The target was a phosphopantetheine-binding protein from Actinomycetes.

Target sequence: MTQMTRMTLAELTTLLRECAGEDETVDLDGDVLDTPFADLNYDSLAVLQTVGRIEREYGVLLADDTVAEAATPRLLLQFVNAGLTEARTRPAQA

Starting minibinder sequence: SRRRRRERREELIRRYLPVMREAVEEAMGDSPARQALVDALDRAAASPDLDEEAGELYRMVKRVLRPDRMRALERRIERARRR

This is the structural model for those sequences.
């Protein structure tokens, strides 16, 4: 299988749709990076389920307090991608 | 408006709470811990902080359920959301 080195917004929105459905009043294909998940009509359970799916599919683990701080897609992607970079690339050099 | 979006999120959560309650009842043996979770789930339905409380309860349930039971719960919540 192809190794995942970076999760994209499109991949995140695909998982959001799969885990929590679609809200026709929100355009997930629009400029949503800095829109809080609550304003995209995703409740706490929807976000937590999506995080669990990410952890399983991408092989990362996100701490509960990290998830609580990831209020927007941008922040969540930043935490996920930091974890993917560390798992793939050992930090041997600065 | 933020109030209308909050009301829509709370409506969705009320679909999920019975699903979480059933999962706790099915997966945990009779114990004070089981009863405390069931009672908290029942109280959350009327809480003014429903979204926050549902998230906290979901995390607590995730800590006590075996991974296979937790995946089954996740699929049940997903189906309930689409109804």
């Amino acid at each position: 299988m192809t190794q995942m080195t970076r999760m994209t917004l499109a991949e995140l929105t695909t998982l959001l749709r799969e885990c929590a459905g679609e809200d026709e009043t929100v355009d997930l294909d629009g400029d949503v990076l800095d829109t809080p998940f609550a304003d995209l009509n995703y409740d706490s359970l929807a976000v937590l389920q999506t995080v669990g799916r990410i952890e399983r599919e991408y092989g990362v683990l996100l701490a509960d307090d990290t998830v609580a701080e990831a209020a927007t897609p941008r922040l969540l992607l930043q935490f996920v991608n930091a974890g993917l970079t560390e798992a793939r690339t050992r930090p041997a050099q600065a | 408006s933020r109030r209308r979006r909050r009301e829509r999120r709370e409506e969705l959560i009320r679909r999920y709470l019975p699903v979480m309650r059933e999962a706790v009842e099915e997966a945990m043996g009779d114990s004070p811990a089981r009863q405390a979770l069931v009672d908290a789930l029942d109280r959350a339905a009327a809480s003014p902080d429903l979204d926050e409380e549902a998230g906290e309860l979901y995390r607590m349930v995730k800590r006590v359920l075996r991974p296979d039971r937790m995946r089954a719960l996740e699929r049940r919540i997903e189906r309930a959301r689409r109804r």

All structures and changes in binding described here were computed predictions, not measurements.

Introducing A54Y into the starting design, the initial parent, resulted in a predicted loss of binding. Binder A54, in helix 3, had only grazed target L45, and with tyrosine there the binder could not be placed on the target with confidence. The light contact may have marked a space that suited a methyl group but was too tight for an aromatic ring.

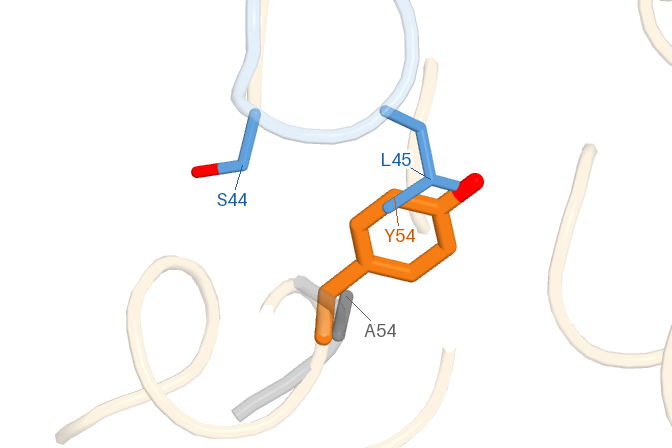
A54Y overlaid on the parent's pose near target S44 and L45, with the old side chain in gray, the new one in orange and target residues in blue. These views use one predicted model apiece and draw its polar contacts as dashes; some don't hold up in repeat predictions, and the text doesn't count them.

With Y58S, the binder likely ranked below the parent in binding. Binder Y58, also in helix 3, had rested against target L45, L48 and Q49, whereas the variant had no dependable binding geometry. Serine is too small and polar to cover two leucines as a ring can, so the mutation probably gave up hydrophobic packing.

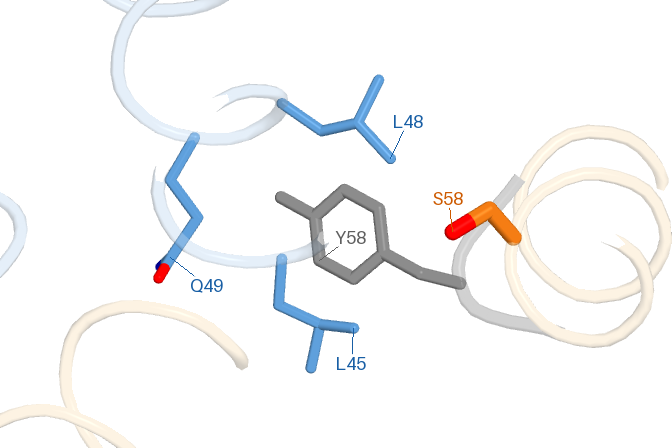
Y58S overlaid on the parent's pose, with target L45, L48 and Q49.

With D51E and Y58F in place, the binder was predicted to underperform the parent by a wide margin. In helix 3, binder D51 had touched target D43 and hydrogen-bonded to both the backbone and side chain of target S44, while binder Y58 had covered target L45, L48 and Q49. The variant's placement was uncertain. The longer glutamate could have upset the hydrogen-bond geometry, and phenylalanine removed a hydroxyl group, but the two effects were not separated.

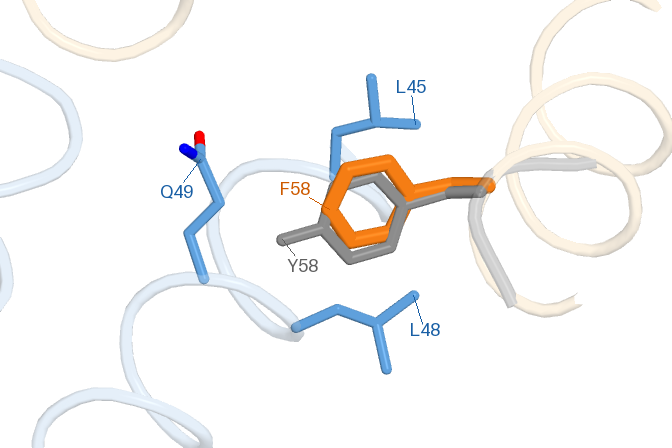
Y58F superimposed on the parent complex beside target L45, L48 and Q49.

Taking on R9E and R81E led to a large predicted loss of binding. Binder R9, in helix 1, had hydrogen-bonded to the backbone of target A38 and contacted target A38, N41 and D43. Binder R81, in helix 4, had lain against target A20 and A46 and formed a salt bridge with target D43. No reliable complex emerged for the variant. Two charge reversals beside the same aspartate plausibly replaced attraction with repulsion, although either could have dominated.

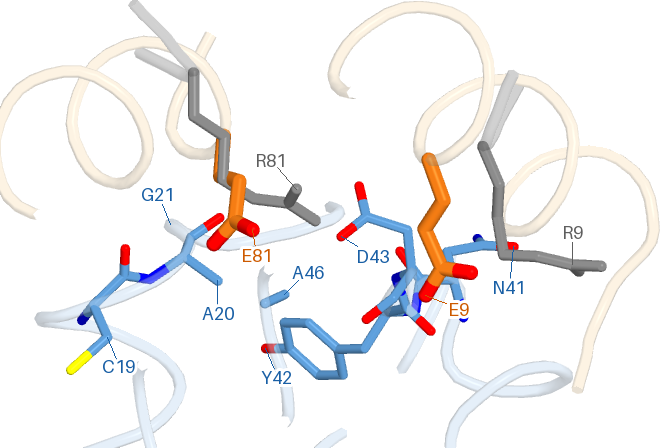
R9E and R81E overlaid on the parent's pose, with target C19, A20, G21, N41, Y42, D43 and A46.

With R81Y and R82S, the binder was expected to rank far below the parent. Tyrosine could not reproduce the salt bridge from binder R81 to target D43. Serine probably lacked the reach of binder R82, which had hydrogen-bonded from the C-terminal loop to the backbone of target R17 and E18. Either change may have loosened this end of the binder, but the variant's position was too uncertain to tell.

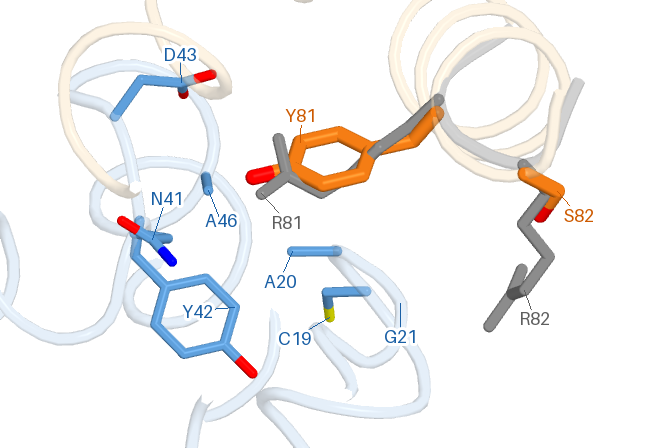
R81Y and R82S superimposed on the parent complex near target C19, A20, G21, N41, Y42, D43 and A46.

With R59E in place, the modelled binder appeared to fall well short of the parent. Binder R59, in helix 3, had leaned on target L48, and no contacts could be confidently assigned to the glutamate. Glutamate offers a shorter nonpolar stem to the leucine, and its negative charge may have been unfavorable near target D64.

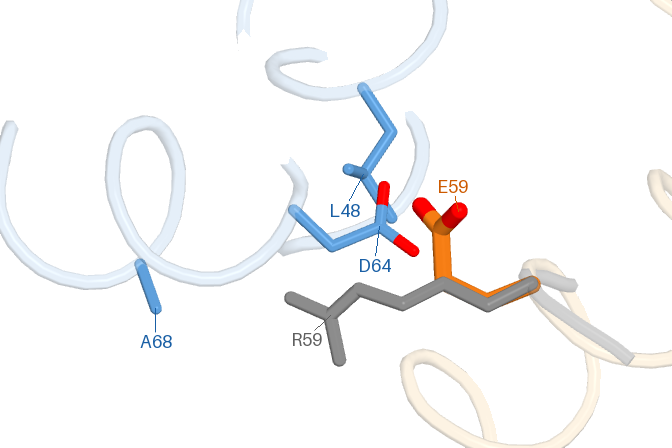
R59E overlaid on the parent's pose, with target L48, D64 and A68.

Introducing R59V at the same position produced a predicted loss of binding, smaller than that with glutamate. The contact between binder R59 and target L48 had no clear replacement, as the variant lacked a well-defined pose. Valine is hydrophobic, but it may have been too short to reach the leucine, and it also removed the positive charge.

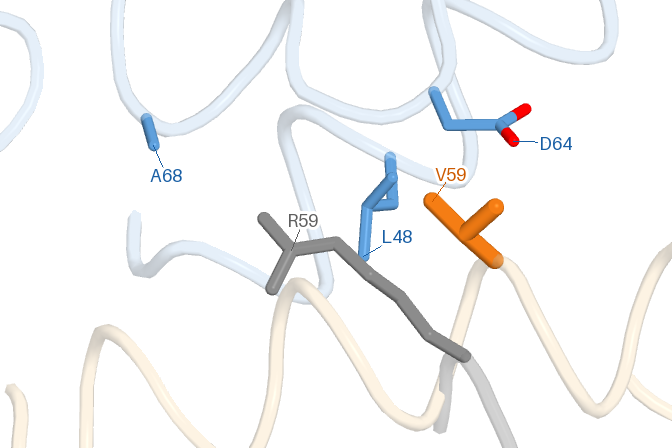
R59V beside target L48, D64 and A68.

With D51Y and A54G, the binder likely ranked far below the parent in predicted binding. The mutations removed the carboxylate of binder D51, a residue that had hydrogen-bonded to target S44, and the methyl group of binder A54 next to target L45. The resulting complex was poorly defined. A bulky ring could have crowded the polar site, and glycine could have destabilized helix 3, but neither mutation was examined alone.

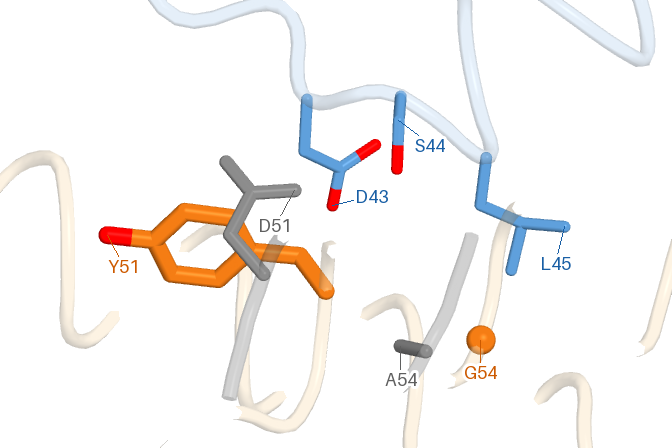
D51Y and A54G beside target D43, S44 and L45.

With R59M in place, the binder was predicted to underperform the parent. Methionine is long and flexible enough that it might have imitated the contact of binder R59 with target L48, yet the variant could not be reliably positioned. Both neutral replacements had now fared worse than arginine, and the acidic one much worse, suggesting that positive charge mattered here in addition to packing.

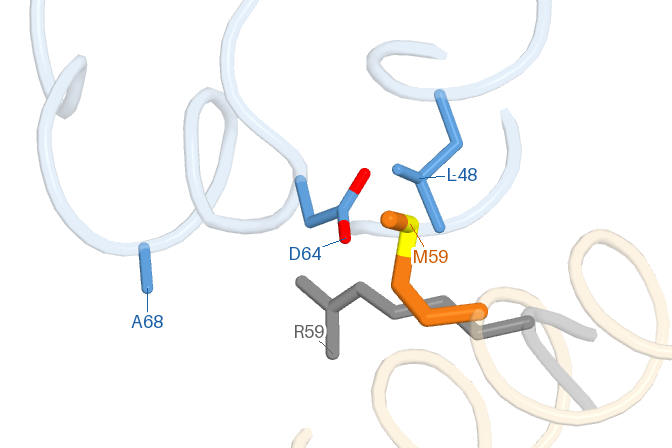
R59M beside target L48, D64 and A68.

Taking on E78S and R81L in helix 4 resulted in a computed loss of binding. Binder E78 had touched target C19, and binder R81 had combined contacts at target A20 and A46 with its salt bridge to target D43. The new contacts remained unresolved. Leucine could suit the two alanines but could not pair with the aspartate. All three variants lacking R81 had fallen behind, consistent with a role for its charge, although each carried a second mutation.

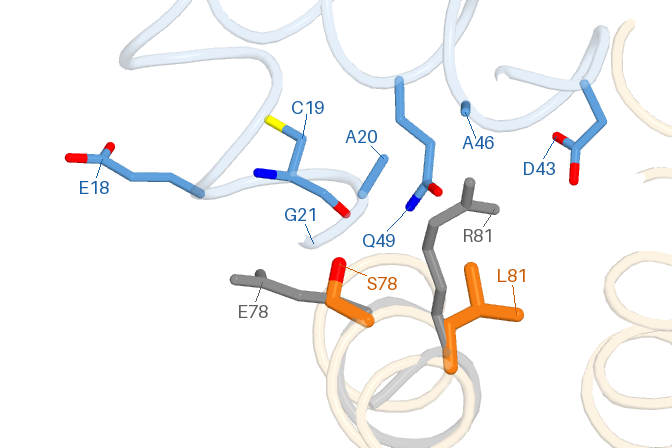
E78S and R81L overlaid on the parent's pose, with target E18, C19, A20, G21, D43, A46 and Q49.

With M28G, the binder likely ranked above the parent in predicted binding. Binder position 28 lay in a loop, and neither methionine nor glycine made a persistent contact with the target, so the contacts did not explain the gain. Glycine permits backbone angles that other residues disfavor and may have eased the turn between helices. M28G was carried forward, and this variant became the parent.

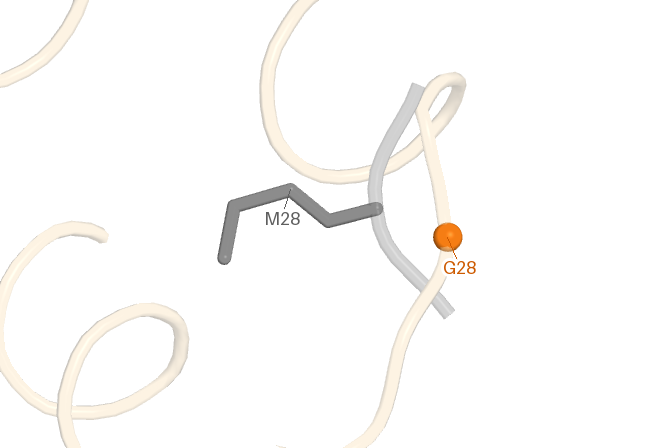
M28G, with no target residue close enough to be drawn.

With Y16H in place, the modelled binder appeared to underperform the new parent substantially. Binder Y16, in helix 1, had hydrogen-bonded to target D43 and lain against target D43 and L45. The histidine variant gave no trustworthy pose. In the parent's arrangement, the shorter and more polar side chain may have been unable to reach the aspartate while still covering the leucine.

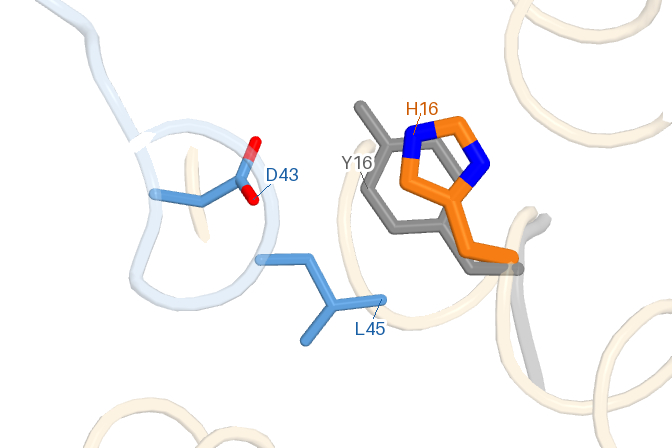
Y16H overlaid on the parent's pose, with target D43 and L45.

Introducing V19L led to a predicted loss of binding. Neither valine nor leucine at this helix 1 position engaged the target consistently, but a salt bridge elsewhere, between binder R63 and target D64, disappeared. The larger side chain may have altered how the binder's helices fitted together and so affected the interface indirectly.

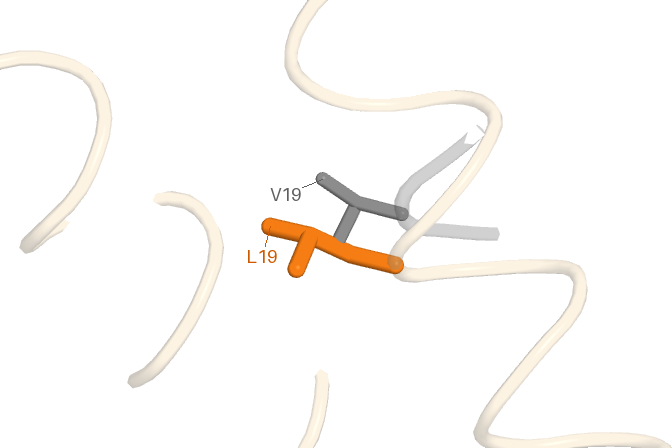
V19L, with no target residue near enough to be shown.

With Y16H and A46E, the binder was expected to rank far below the parent. The tyrosine that had engaged target D43 and L45 was again replaced, whereas binder A46, in helix 2, had made no lasting contact with the target. The variant's orientation was uncertain. Because Y16H alone had caused a large drop, it could have accounted for this result, and A46E showed no sign of compensating.

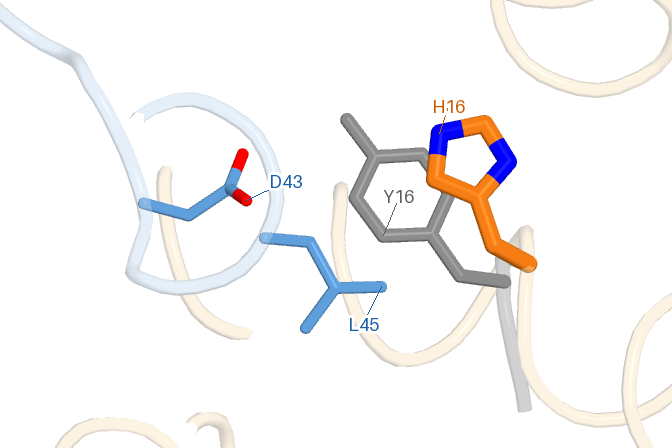
Y16H from the double variant superimposed on the parent complex, with target D43 and L45.

With R15V in place, the binder was predicted to fall far short of the parent. Binder R15, in helix 1, had no regular partner on the target, yet the valine variant could not be placed with confidence. Direct contacts offered no explanation. The lost positive charge or valine's weaker preference for helices may have unsettled the parent's arrangement, in which the neighboring binder Y16 bonded to target D43.

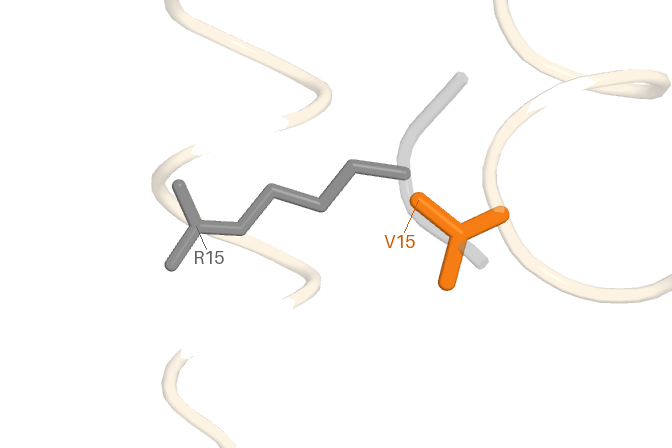
R15V, with no target residue close enough to be drawn.

Taking on R15V and Y16H together resulted in a large predicted improvement in binding. Binder V15, like the arginine before it, made no sustained target contact. Binder H16 kept the contact with target L45 but hydrogen-bonded to target Q49 instead of D43, and the binder shifted on the target. Binder R5 left target D39 and N41, and binder R9 lost its hydrogen bond to the backbone of target A38. In exchange, the backbone of binder S1 hydrogen-bonded to target D23, binder R3 formed a salt bridge with target E24, and binder R4 hydrogen-bonded to the backbone of target A20.

Each mutation had been strongly unfavorable alone, so the gain belonged to the pair. Together they may have favored a different seating of helix 1, which matched the binder's basic N-terminus to an acidic target loop. Both were carried forward with M28G in the new parent.

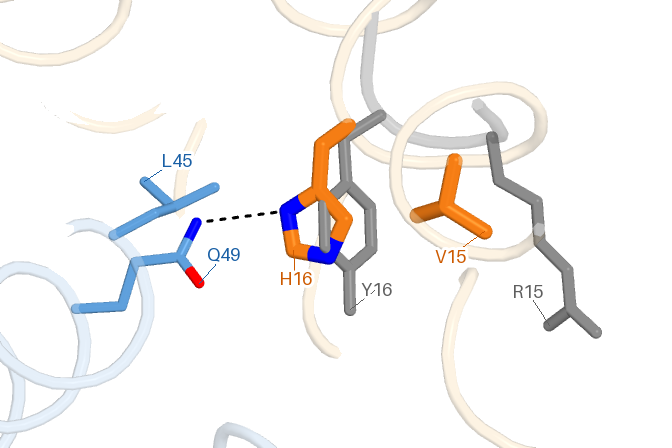
R15V and Y16H near target L45 and Q49, with the previous binder overlaid on the new pose.

With R8F and K62R, the binder likely ranked far below this parent in predicted binding. Binder R8, in helix 1, had formed a salt bridge with target D43, while binder K62, in helix 3, had only brushed target E55 and D64. The variant yielded no convincing complex. Phenylalanine could not keep the salt bridge, whereas arginine preserved the lysine's charge, making R8F the more plausible cause, although it was not isolated.

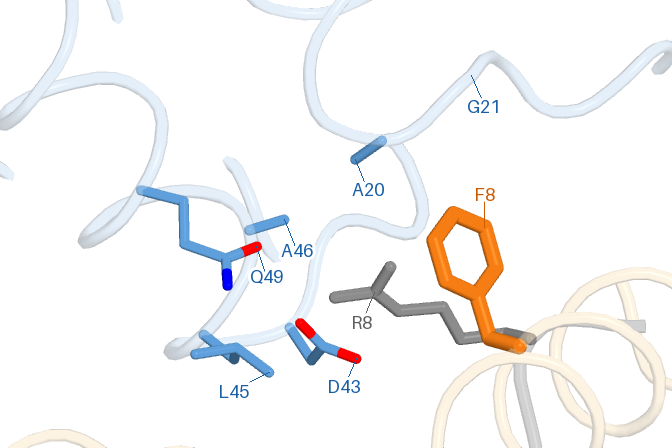
R8F overlaid on the parent's pose, with target A20, G21, D43, L45, A46 and Q49.

With H16R and Y58F in place, the modelled binder appeared to underperform the parent greatly. Binder H16 had touched target L45 and hydrogen-bonded to target Q49, and binder Y58 had covered both of these along with target L48. The new side chains could not be reliably located against the target. Arginine may have fitted poorly where a compact ring had sat, or the tyrosine hydroxyl may have mattered. Since Y58F was never made alone, its contribution remained unknown.

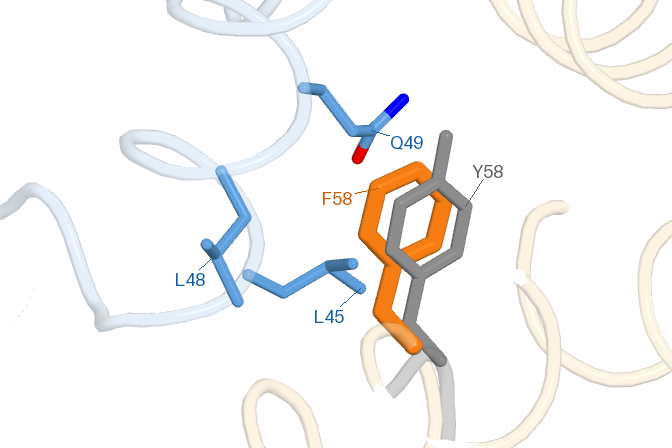
Y58F beside target L45, L48 and Q49.

The best design overall carried R15V, Y16H and M28G. Its interface was modelled with confidence, and it was predicted to bind far better than the starting design.

Final sequence: SRRRRRERREELIRVHLPVMREAVEEAGGDSPARQALVDALDRAAASPDLDEEAGELYRMVKRVLRPDRMRALERRIERARRR

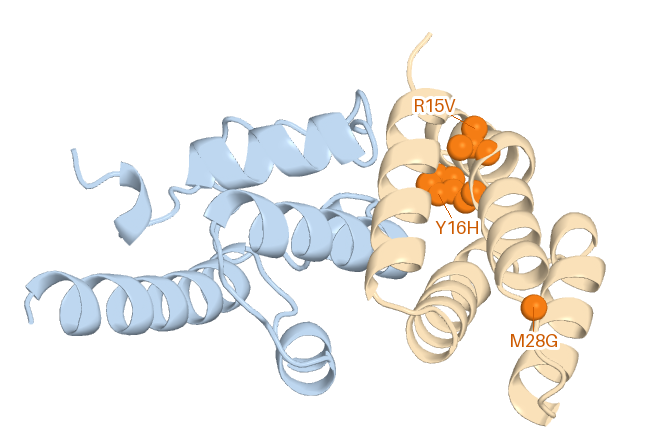
The whole final complex, with the target in pale blue, the binder in pale orange and the side chains that differ from the start as orange spheres.

Taken together, the predictions favored a binder that covered target L45, L48 and Q49 with closely fitting side chains: tyrosine at binder position 58, a small alanine at 54, a long, positive arginine at 59, and histidine at 16, provided that valine occupied 15. Around this patch they favored basic residues facing the target's acidic groups and backbone. Binder R3 paired with target E24 and binder R8 with target D43, while binder R4 hydrogen-bonded to the target backbone at A20 and N41, and binder R81 did so at E18 and C19. Binder S1 added hydrogen bonds to target D23, and binder E74 supplied a negative partner for target R56. Away from the interface, glycine was preferred to methionine at binder loop position 28.

The predictions disfavored added bulk at binder positions 19 and 54, serine at 58, neutral or especially acidic replacements at 59, and either R15V or Y16H without the other. Variants that replaced binder R8, R9, D51, R81 or R82 also fared poorly, although each carried two mutations, which made the case for retaining any one of those residues less certain.